Antibody Fv variants against a Spo0E family phosphatase

Target, a Spo0E family sporulation regulatory protein-aspartic acid phosphatase from Eubacteriales: MSKELMYIIITKMHLRLNDLIEKNDFNLLNEKVLHYSQRLDKVLSLYDRVVQRDKSYAFSLSHLNKAAKCN

Starting Fv, heavy and light chains: VH: EVQLVQSGAEVKKPGSSVKVSCKASGGIFTLAAFSWVRQAPGQGLEWMGAIDPIDGTTNYAQKFQGRVTITADESTSTAYMELSSLRSEDTAVYYCARSSEETPDLLYWGQGTLVTVSS VL: NFMLTQPHSVSESPGKTVTISCTRSSGSINSLFVQWYQQRPGSAPTTVIYEDDERLSGVPDRFSGSIDSSSNSASLTISGLKTEDEADYYCQSSSSSGNVKVFGGGTKLTVL

A model of the two together, with the target as the first chain:
């Protein structure tokens, strides 16, 4: 799954959520706002997990490359 | 472009089960929600249930609770609906429908799968 | 749970405007979004309107959706009617949790 595409989707979702909040008089307890926010939270959680895996993978590759050069 | 292609028509006997597939292409399968909706001959649309592939959460209409099982296979980008203990009243066209990645609303529809239950 | 009530049929002449209503029986029509679907004879449904008033890409701008809180209803308005608009139209909303979807009974639009 592409991190770049997920970031674009998350950005669009944030913009839409802000629009919903504004259209509903900044009532964060409005059911449309809550439902949409819960969906965004799931996508953000997946994105964070993907980002953490990539950081761990890059860190591991860096250590392997450093070890290979010591030969 | 999002496309949903469903498995072919099936003829089933009362008491058996049917499993209909819905292969999704385009977009990000994991981020969408998938619903199953049926339509008996000459009748309206009836929501059966849904799945969120992102965490596997399912919700079923009370009428189908206990008879319907909805699953998703991320590796094949395919959603499934299995309906058990079939009876003649289950004769219908079964549709899958998919949300976008950004909203939970049902936006894209499969072509439908006719399931005929007859003795 | 709630019901969404639509007229069974509506008819109007080409070039005219029709409005199809969708009235929610309990709870507010504003609690969650309303969608509208078109189904031509022998075909799968297609989405016309989502999130109350947003057209799906490719849907002509003569289709519009609206919400009337005072009558607790949603409406699909089709202006400049064409014979190809002859179809069944369904509204759809969700329970207060968003977990259950409810369809209206459908409206047969005849273009005479």
């Amino acid at each position: 799954m592409s991190k770049e595409l997920m970031y674009i989707i998350i950005t669009k979702m944030h913009l839409r959520l802000n629009d919903l909040i504004e259209k509903n008089d900044f009532n964060l307890l409005n059911e449309k706002v809550l439902h949409y926010s819960q969906r965004l939270d799931k996508v953000l959680s997946l994105y964070d997990r993907v980002v953490q895996r990539d950081k761990s993978y890059a860190f591991s590759l860096s250590h392997l490359n450093k070890a290979a050069k010591c030969n | 472009e999002v496309q949903l292609v469903q498995s072919g028509a099936e003829v089933k006997k009362p008491g058996s089960s049917v499993k209909v597939s819905c292969k999704a292409s385009g977009g990000i399968f994991t981020l969408a929600a998938f619903s199953w909706v049926r339509q008996a001959p000459g009748q309206g649309l009836e929501w059966m249930g849904a799945i969120d592939p992102i965490d596997g959460t399912t919700n079923y209409a009370q009428k189908f609770q206990g008879r319907v099982t909805i699953t998703a296979d991320e590796s094949t980008s395919t959603a499934y609906m299995e309906l058990s203990s079939l009876r003649s009243e289950d004769t219908a066209v079964y549709y899958c429908a998919r949300s976008s990645e950004e909203t939970p609303d049902l936006l894209y529809w499969g072509q439908g799968t006719l399931v005929t239950v007859s003795s | 749970n709630f019901m969404l009530t639509q007229p069974h049929s509506v008819s109007e002449s080409p070039g005219k405007t029709v409005t199809i209503s969708c009235t929610r029986s309990s709870g507010s029509i504003n609690s969650l979004f309303v969608q509208w679907y078109q189904q031509r004879p022998g075909s799968a449904p297609t989405t016309v309107i989502y999130e109350d008033d947003e057209r799906l890409s490719g849907v002509p701008d003569r289709f519009s959706g609206s919400i009337d809180s005072s009558s607790n209803s949603a409406s699909l308005t089709i202006s400049g009617l064409k014979t190809e608009d002859e179809a069944d139209y369904y509204c759809q909303s969700s329970s207060s949790s968003g977990n259950v979807k409810v369809f209206g009974g459908g409206t047969k639009l005849t273009v005479l």

The site was almost entirely helical and rich in basic residues. The heavy chain covered a hydrophobic patch including target Met1, Leu5, Ile9, Val43 and Leu46, and formed salt bridges with Arg39 and Lys42. The light chain met target Arg16, Leu20, Glu31, Lys32 and His35. Residues are numbered sequentially along each chain. All structures and effects on binding were computed, and none was tested by experiment. Each variant was made from the best design so far, called the parent sequence.

1. The light chain received tyrosine in place of Phe33, which lay against target Leu20 and Lys32, and histidine in place of Ser96, which grazed Glu31. The variant scored level with the parent sequence and was not kept. Both new residues retained the old contacts, and light Ser97 gained a backbone hydrogen bond to target His35. The added hydroxyl and imidazole apparently found little to do.

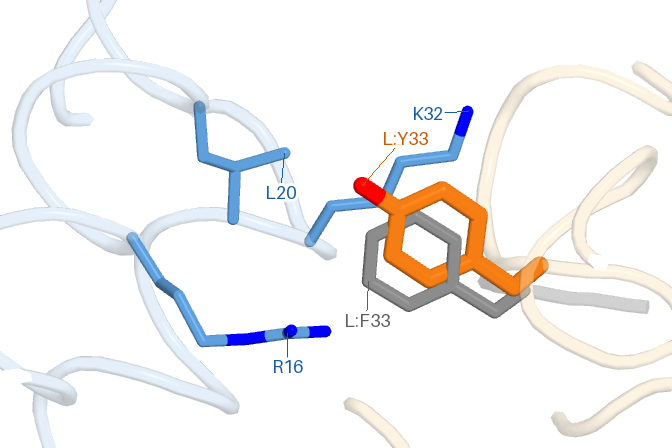
Tyrosine (orange) in place of light Phe33 (gray), with target Arg16, Leu20 and Lys32 (blue). Only one of the repeated predictions is pictured each time, with dashes for its possible hydrogen bonds; the discussion ignores those that don't recur across predictions.

2. This variant had proline in place of heavy Leu31, asparagine in place of light Ser31 and methionine in place of light Phe33. Leu31 had touched target Val43 and made a backbone hydrogen bond to Arg39, Ser31 had skimmed Glu31 and Lys32, and Phe33 had covered Leu20 and Lys32. The set was predicted to be harmless but was not adopted. Proline kept the hydrogen bond and lost Val43, asparagine settled against Glu31, and methionine preserved the ring's contacts, suggesting that aromaticity was dispensable there.

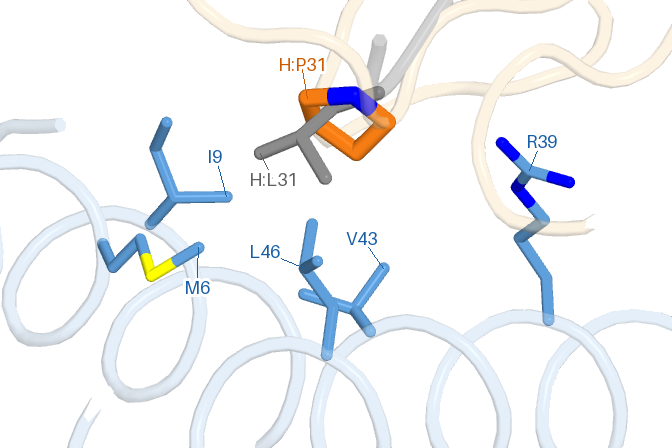
Proline in place of heavy Leu31, with target Met6, Ile9, Arg39, Val43 and Leu46.

3. Tryptophan in place of heavy Glu102 was paired with tyrosine in place of light Ser97. Glu102 had rested on target Lys12 and Met13 with a backbone hydrogen bond to Tyr36, while Ser97 had a similar bond to Glu31. By the model, binding was about as likely as before, and the parent sequence stood. Tryptophan met Ile9 and Lys12 but lost the Tyr36 bond, and tyrosine kept its bond while reaching Leu34. Heavy Asp105 now bonded to target Tyr36, so gains may have offset losses.

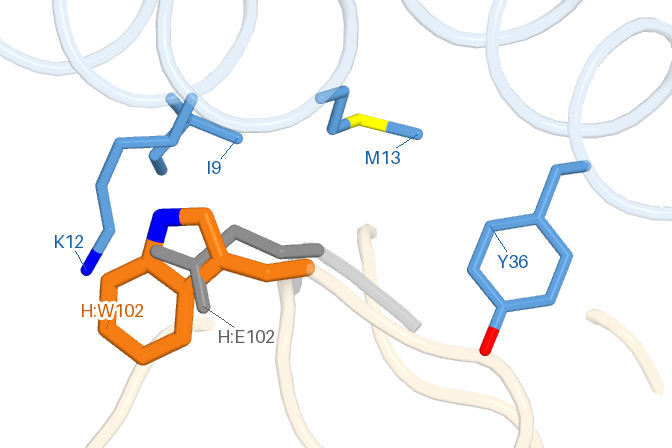
Tryptophan in place of heavy Glu102, with target Ile9, Lys12, Met13 and Tyr36.

4. The only mutation was aspartate in place of heavy Thr103, which had marginal contact with target Tyr36. It was predicted to be helpful and entered the parent sequence. Aspartate's own contact remained marginal, but heavy Thr30 reached target Leu46, heavy Leu31 reached Met6 and light Ser97 bonded to His35, while the mutated loop lost contacts with Lys12 and His35. Negative charge may have suited the basic surface, though no direct pairing explained the gain.

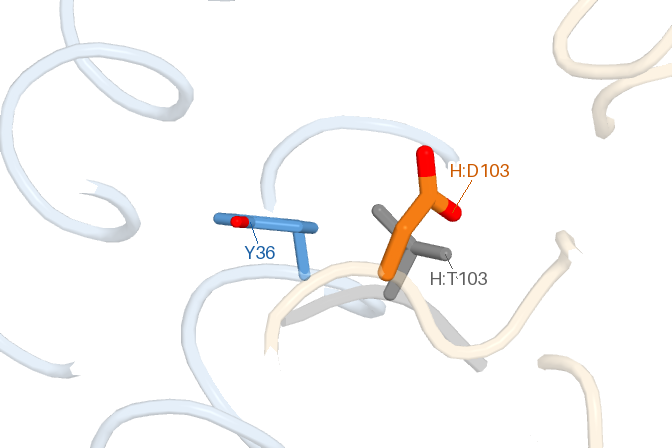
Aspartate in place of heavy Thr103, with target Tyr36.

5. Asparagine was put in place of heavy Asp55, which lay against target Lys42 and formed a salt bridge with it. This variant scored below the parent sequence and was dropped. Asparagine scarcely met the lysine, and heavy Ile54 lost target Val43. Since the amide is nearly the same size as the acid, the missing charge was the likely cause.

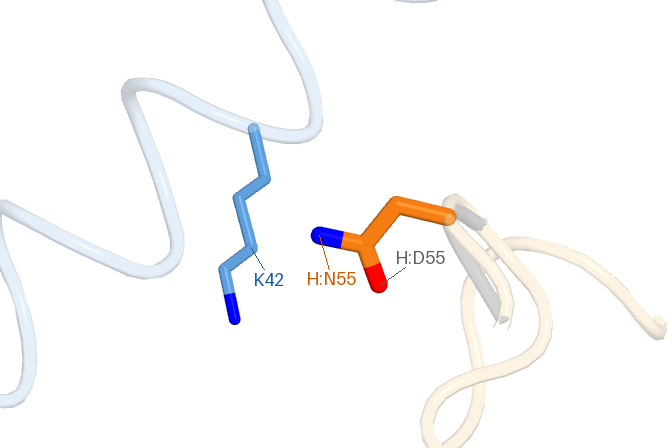
Asparagine in place of heavy Asp55, with target Lys42.

6. The mutations were glutamate in place of heavy Asp105, serine in place of light Asn30 and arginine in place of light Glu54. Asp105 had no lasting contact, while Asn30 and Glu54 brushed target Lys32 and Lys23, respectively. The variant was more likely to bind, by the model, and all three were carried forward. Glu105 stayed free, Ser30 made a backbone hydrogen bond to Lys32, and Arg54 lay against target Arg16 despite their like charges. Heavy Glu102 also gained a salt bridge to target Lys12. These contacts may have outweighed the repulsion, but no single mutation could be credited.

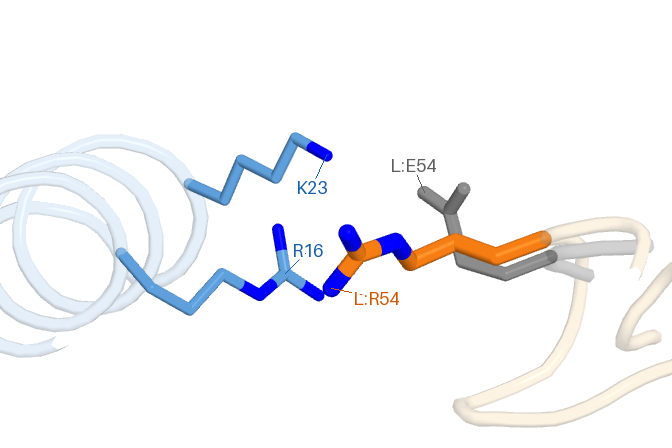
Arginine in place of light Glu54, with target Arg16 and Lys23.

7. The heavy chain took glycine in place of Ala33, leucine in place of Asp52 and lysine in place of Asp103. Asp52 had formed salt bridges with target Arg39 and Lys42, whereas Ala33 only grazed Arg39 and Asp103 only grazed Tyr36. The combination was predicted to be very harmful and was discarded. Leucine touched Lys42 without any charge pairing, glycine stayed peripheral, and Lys103 found no stable partner. Removing acids and adding a base opposite a basic surface probably mattered, although the effects could not be separated.

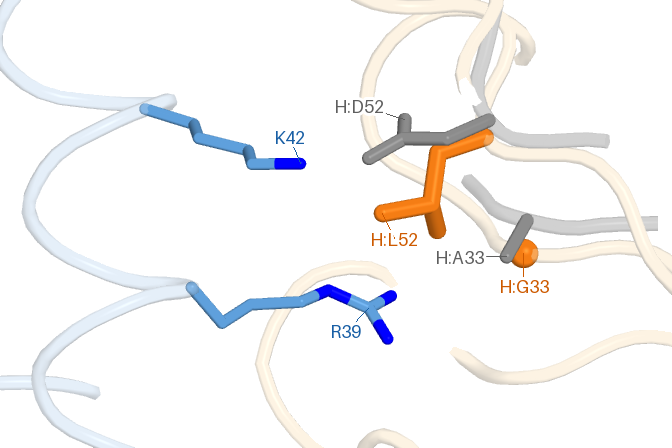
Leucine in place of heavy Asp52 and glycine in place of heavy Ala33, with target Arg39 and Lys42.

8. Glutamate in place of heavy Asp52, the partner of target Arg39 and Lys42, came with tyrosine in place of light Ser96, which hardly reached Glu31. The result scored about even with the parent sequence, which was retained. Glutamate bridged only to Lys42, while tyrosine spread across target Glu31, Lys32 and His35. Either pairing with Lys42 was sufficient, or the ring's contacts made up for losing Arg39.

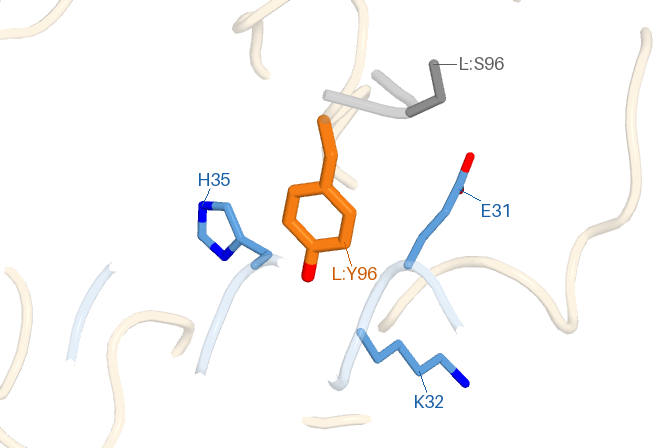
Tyrosine in place of light Ser96, with target Glu31, Lys32 and His35.

9. This variant carried proline in place of heavy Thr30, alanine in place of heavy Thr57 and phenylalanine in place of light Leu32. On the target, Thr30 had contacted Met1, Thr57 had skimmed Lys42 and Leu32 had rested on Glu31. It scored far below the parent sequence and was set aside. Proline touched Met1 and Leu46, phenylalanine kept Glu31, alanine had no lasting contact, and heavy Pro104 lost target Arg39. These modest changes did not explain so large a drop.

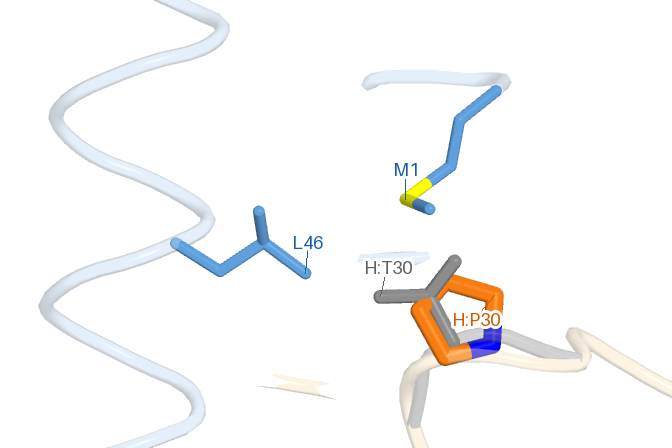
Proline in place of heavy Thr30, with target Met1 and Leu46.

10. Glutamine was tried in place of light Leu32, which leaned on target Glu31. The mutation was predicted to be harmless, and the parent sequence was unchanged. Glutamine formed hydrogen bonds to target Glu31 and His35, perhaps only repaying the cost of shedding water. Heavy Pro104 again lost target Arg39, so that loss alone was unlikely to explain variant 9.

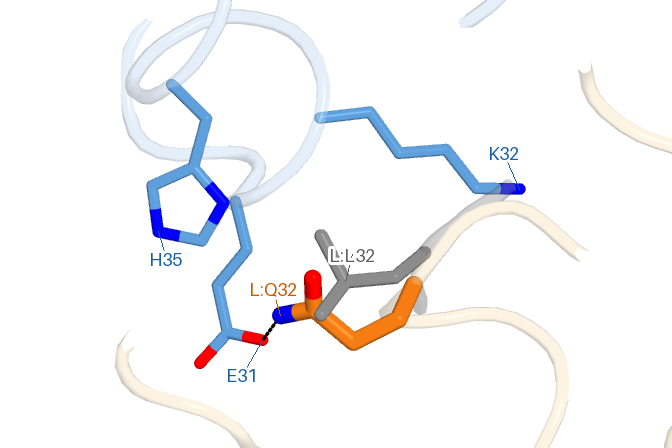
Glutamine in place of light Leu32, with target Glu31, Lys32 and His35.

11. Isoleucine in place of heavy Thr30 was combined with glutamine in place of heavy Glu105 and asparagine in place of light Ser31. Thr30 had touched target Met1, Glu105 had no regular partner, and Ser31 had brushed Glu31 and Lys32. By the model, the variant was neither more nor less likely to bind, and it was not kept. Isoleucine added Leu46, asparagine lay against Glu31, and glutamine stayed free. Loss of the salt bridge from heavy Glu102 to target Lys12 may have cancelled any gain.

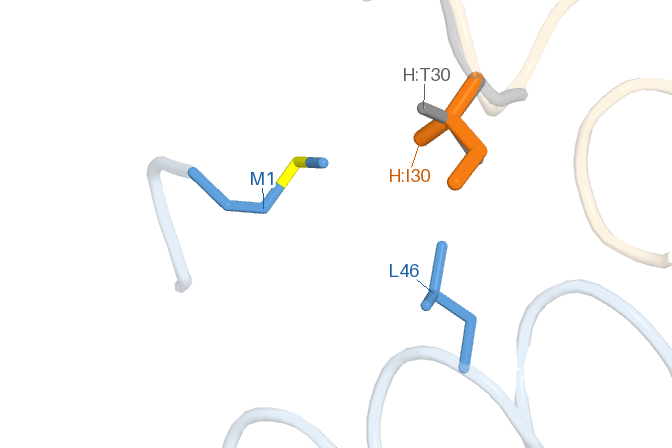
Isoleucine in place of heavy Thr30, with target Met1 and Leu46.

12. The heavy chain received glutamate in place of Ala33, at the fringe of target Arg39, and tryptophan in place of Asp55, a salt bridge partner of Lys42. Binding became much less likely, by the model, and neither mutation was retained. Tryptophan touched Lys42 but could not pair with its charge, glutamate only grazed Arg39 and Lys42, and heavy Asp52 lost its bridge to Arg39. As in variant 5, removing the acid at position 55 probably hurt, though Glu33 may have contributed.

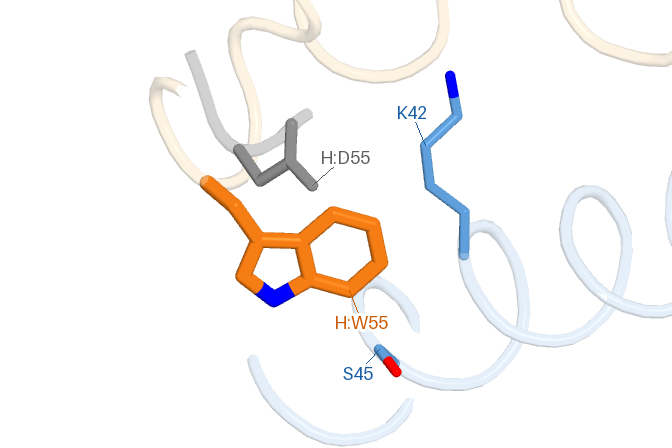
Tryptophan in place of heavy Asp55, with target Lys42 and Ser45.

13. Glycine went in place of light Ser31, which had faint contact with target Glu31 and Lys32. The variant scored alongside the parent sequence and did not replace it. The same faint contacts persisted, suggesting that the serine side chain contributed little.

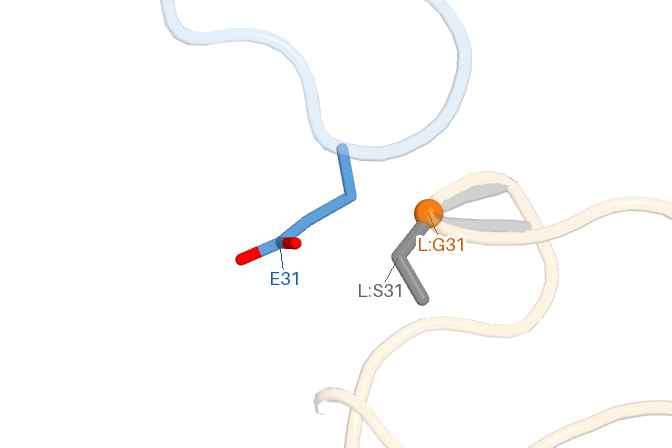
Glycine in place of light Ser31, with target Glu31.

14. Glycine was put in place of light Ser30, which had a backbone hydrogen bond to target Lys32. This was predicted to be harmless but was not carried forward. The bond survived, presumably because it required no side chain at this position.

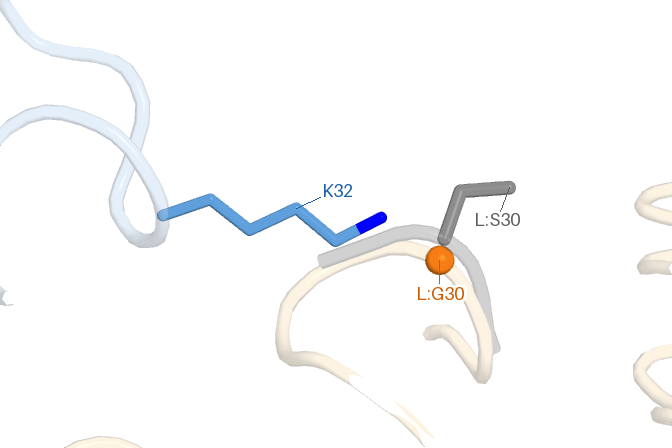
Glycine in place of light Ser30, with target Lys32.

15. Lysine in place of heavy Ala33 accompanied asparagine in place of light Ser31. The alanine had only skimmed target Arg39, as the serine had Glu31 and Lys32. The variant scored above the parent sequence and replaced it. Lysine lay along Arg39, asparagine rested on Glu31 and heavy Ile54 regained target Val43, while heavy Glu102 lost its Lys12 salt bridge and light Leu32 left Glu31. Closer packing may have outweighed the lysine's like charge. Asn31 had appeared without net benefit in variants 2 and 11, hinting at a role for lysine, but neither mutation was tested alone.

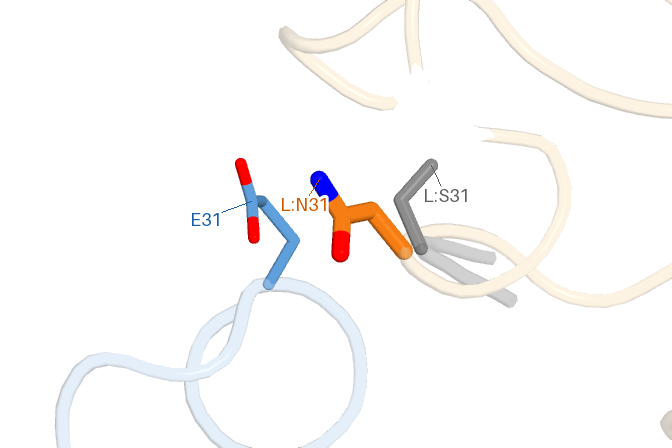
Asparagine in place of light Ser31, with target Glu31.

Variant 15 was the best design overall and was far more likely to bind than the start, by the model, with a confidently predicted interface. It carried heavy Lys33, Asp103 and Glu105, and light Ser30, Asn31 and Arg54.

Final sequence: VH: EVQLVQSGAEVKKPGSSVKVSCKASGGIFTLAKFSWVRQAPGQGLEWMGAIDPIDGTTNYAQKFQGRVTITADESTSTAYMELSSLRSEDTAVYYCARSSEEDPELLYWGQGTLVTVSS VL: NFMLTQPHSVSESPGKTVTISCTRSSGSISNLFVQWYQQRPGSAPTTVIYEDDRRLSGVPDRFSGSIDSSSNSASLTISGLKTEDEADYYCQSSSSSGNVKVFGGGTKLTVL

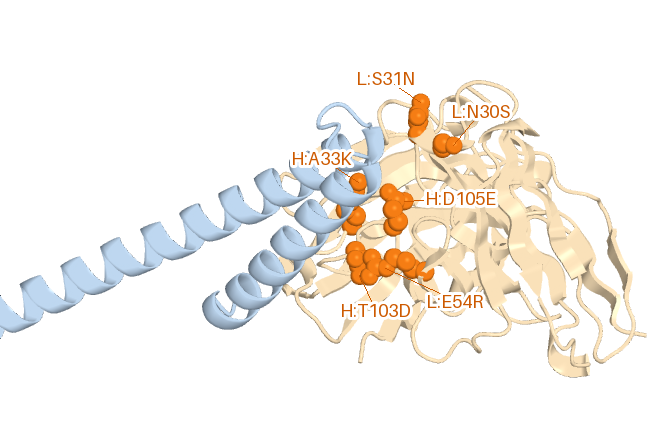
The whole final complex, with the target in pale blue, the binder in pale orange and the side chains that differ from the start as orange spheres.

The predictions favored acids at heavy positions 52 and 55, facing target Arg39 and Lys42, with the clearest evidence for Asp55 pairing with Lys42. They also preferred aspartate to threonine at heavy position 103. Hydrophobic heavy Ile28, Leu31 and Ile54 covered target Met1, Leu5, Met6, Val43 and Leu46, and heavy Glu102 and Pro104 held Tyr36. Light Glu51 and Asp52 paired with target Arg16 and Lys32, although neither was varied. Light positions 30 to 33, 96 and 97 accepted varied side chains, and extra contacts there were no guarantee of improvement.

The main thing to avoid, by the model, was a neutral residue in place of either acid facing Lys42. The combination of heavy Pro30, heavy Ala57 and light Phe32 was also strongly disfavored. Positive charge was not excluded, since heavy Lys33 and light Arg54 lay against target arginines in favored variants, but both appeared with the acids at heavy positions 52 and 55 intact.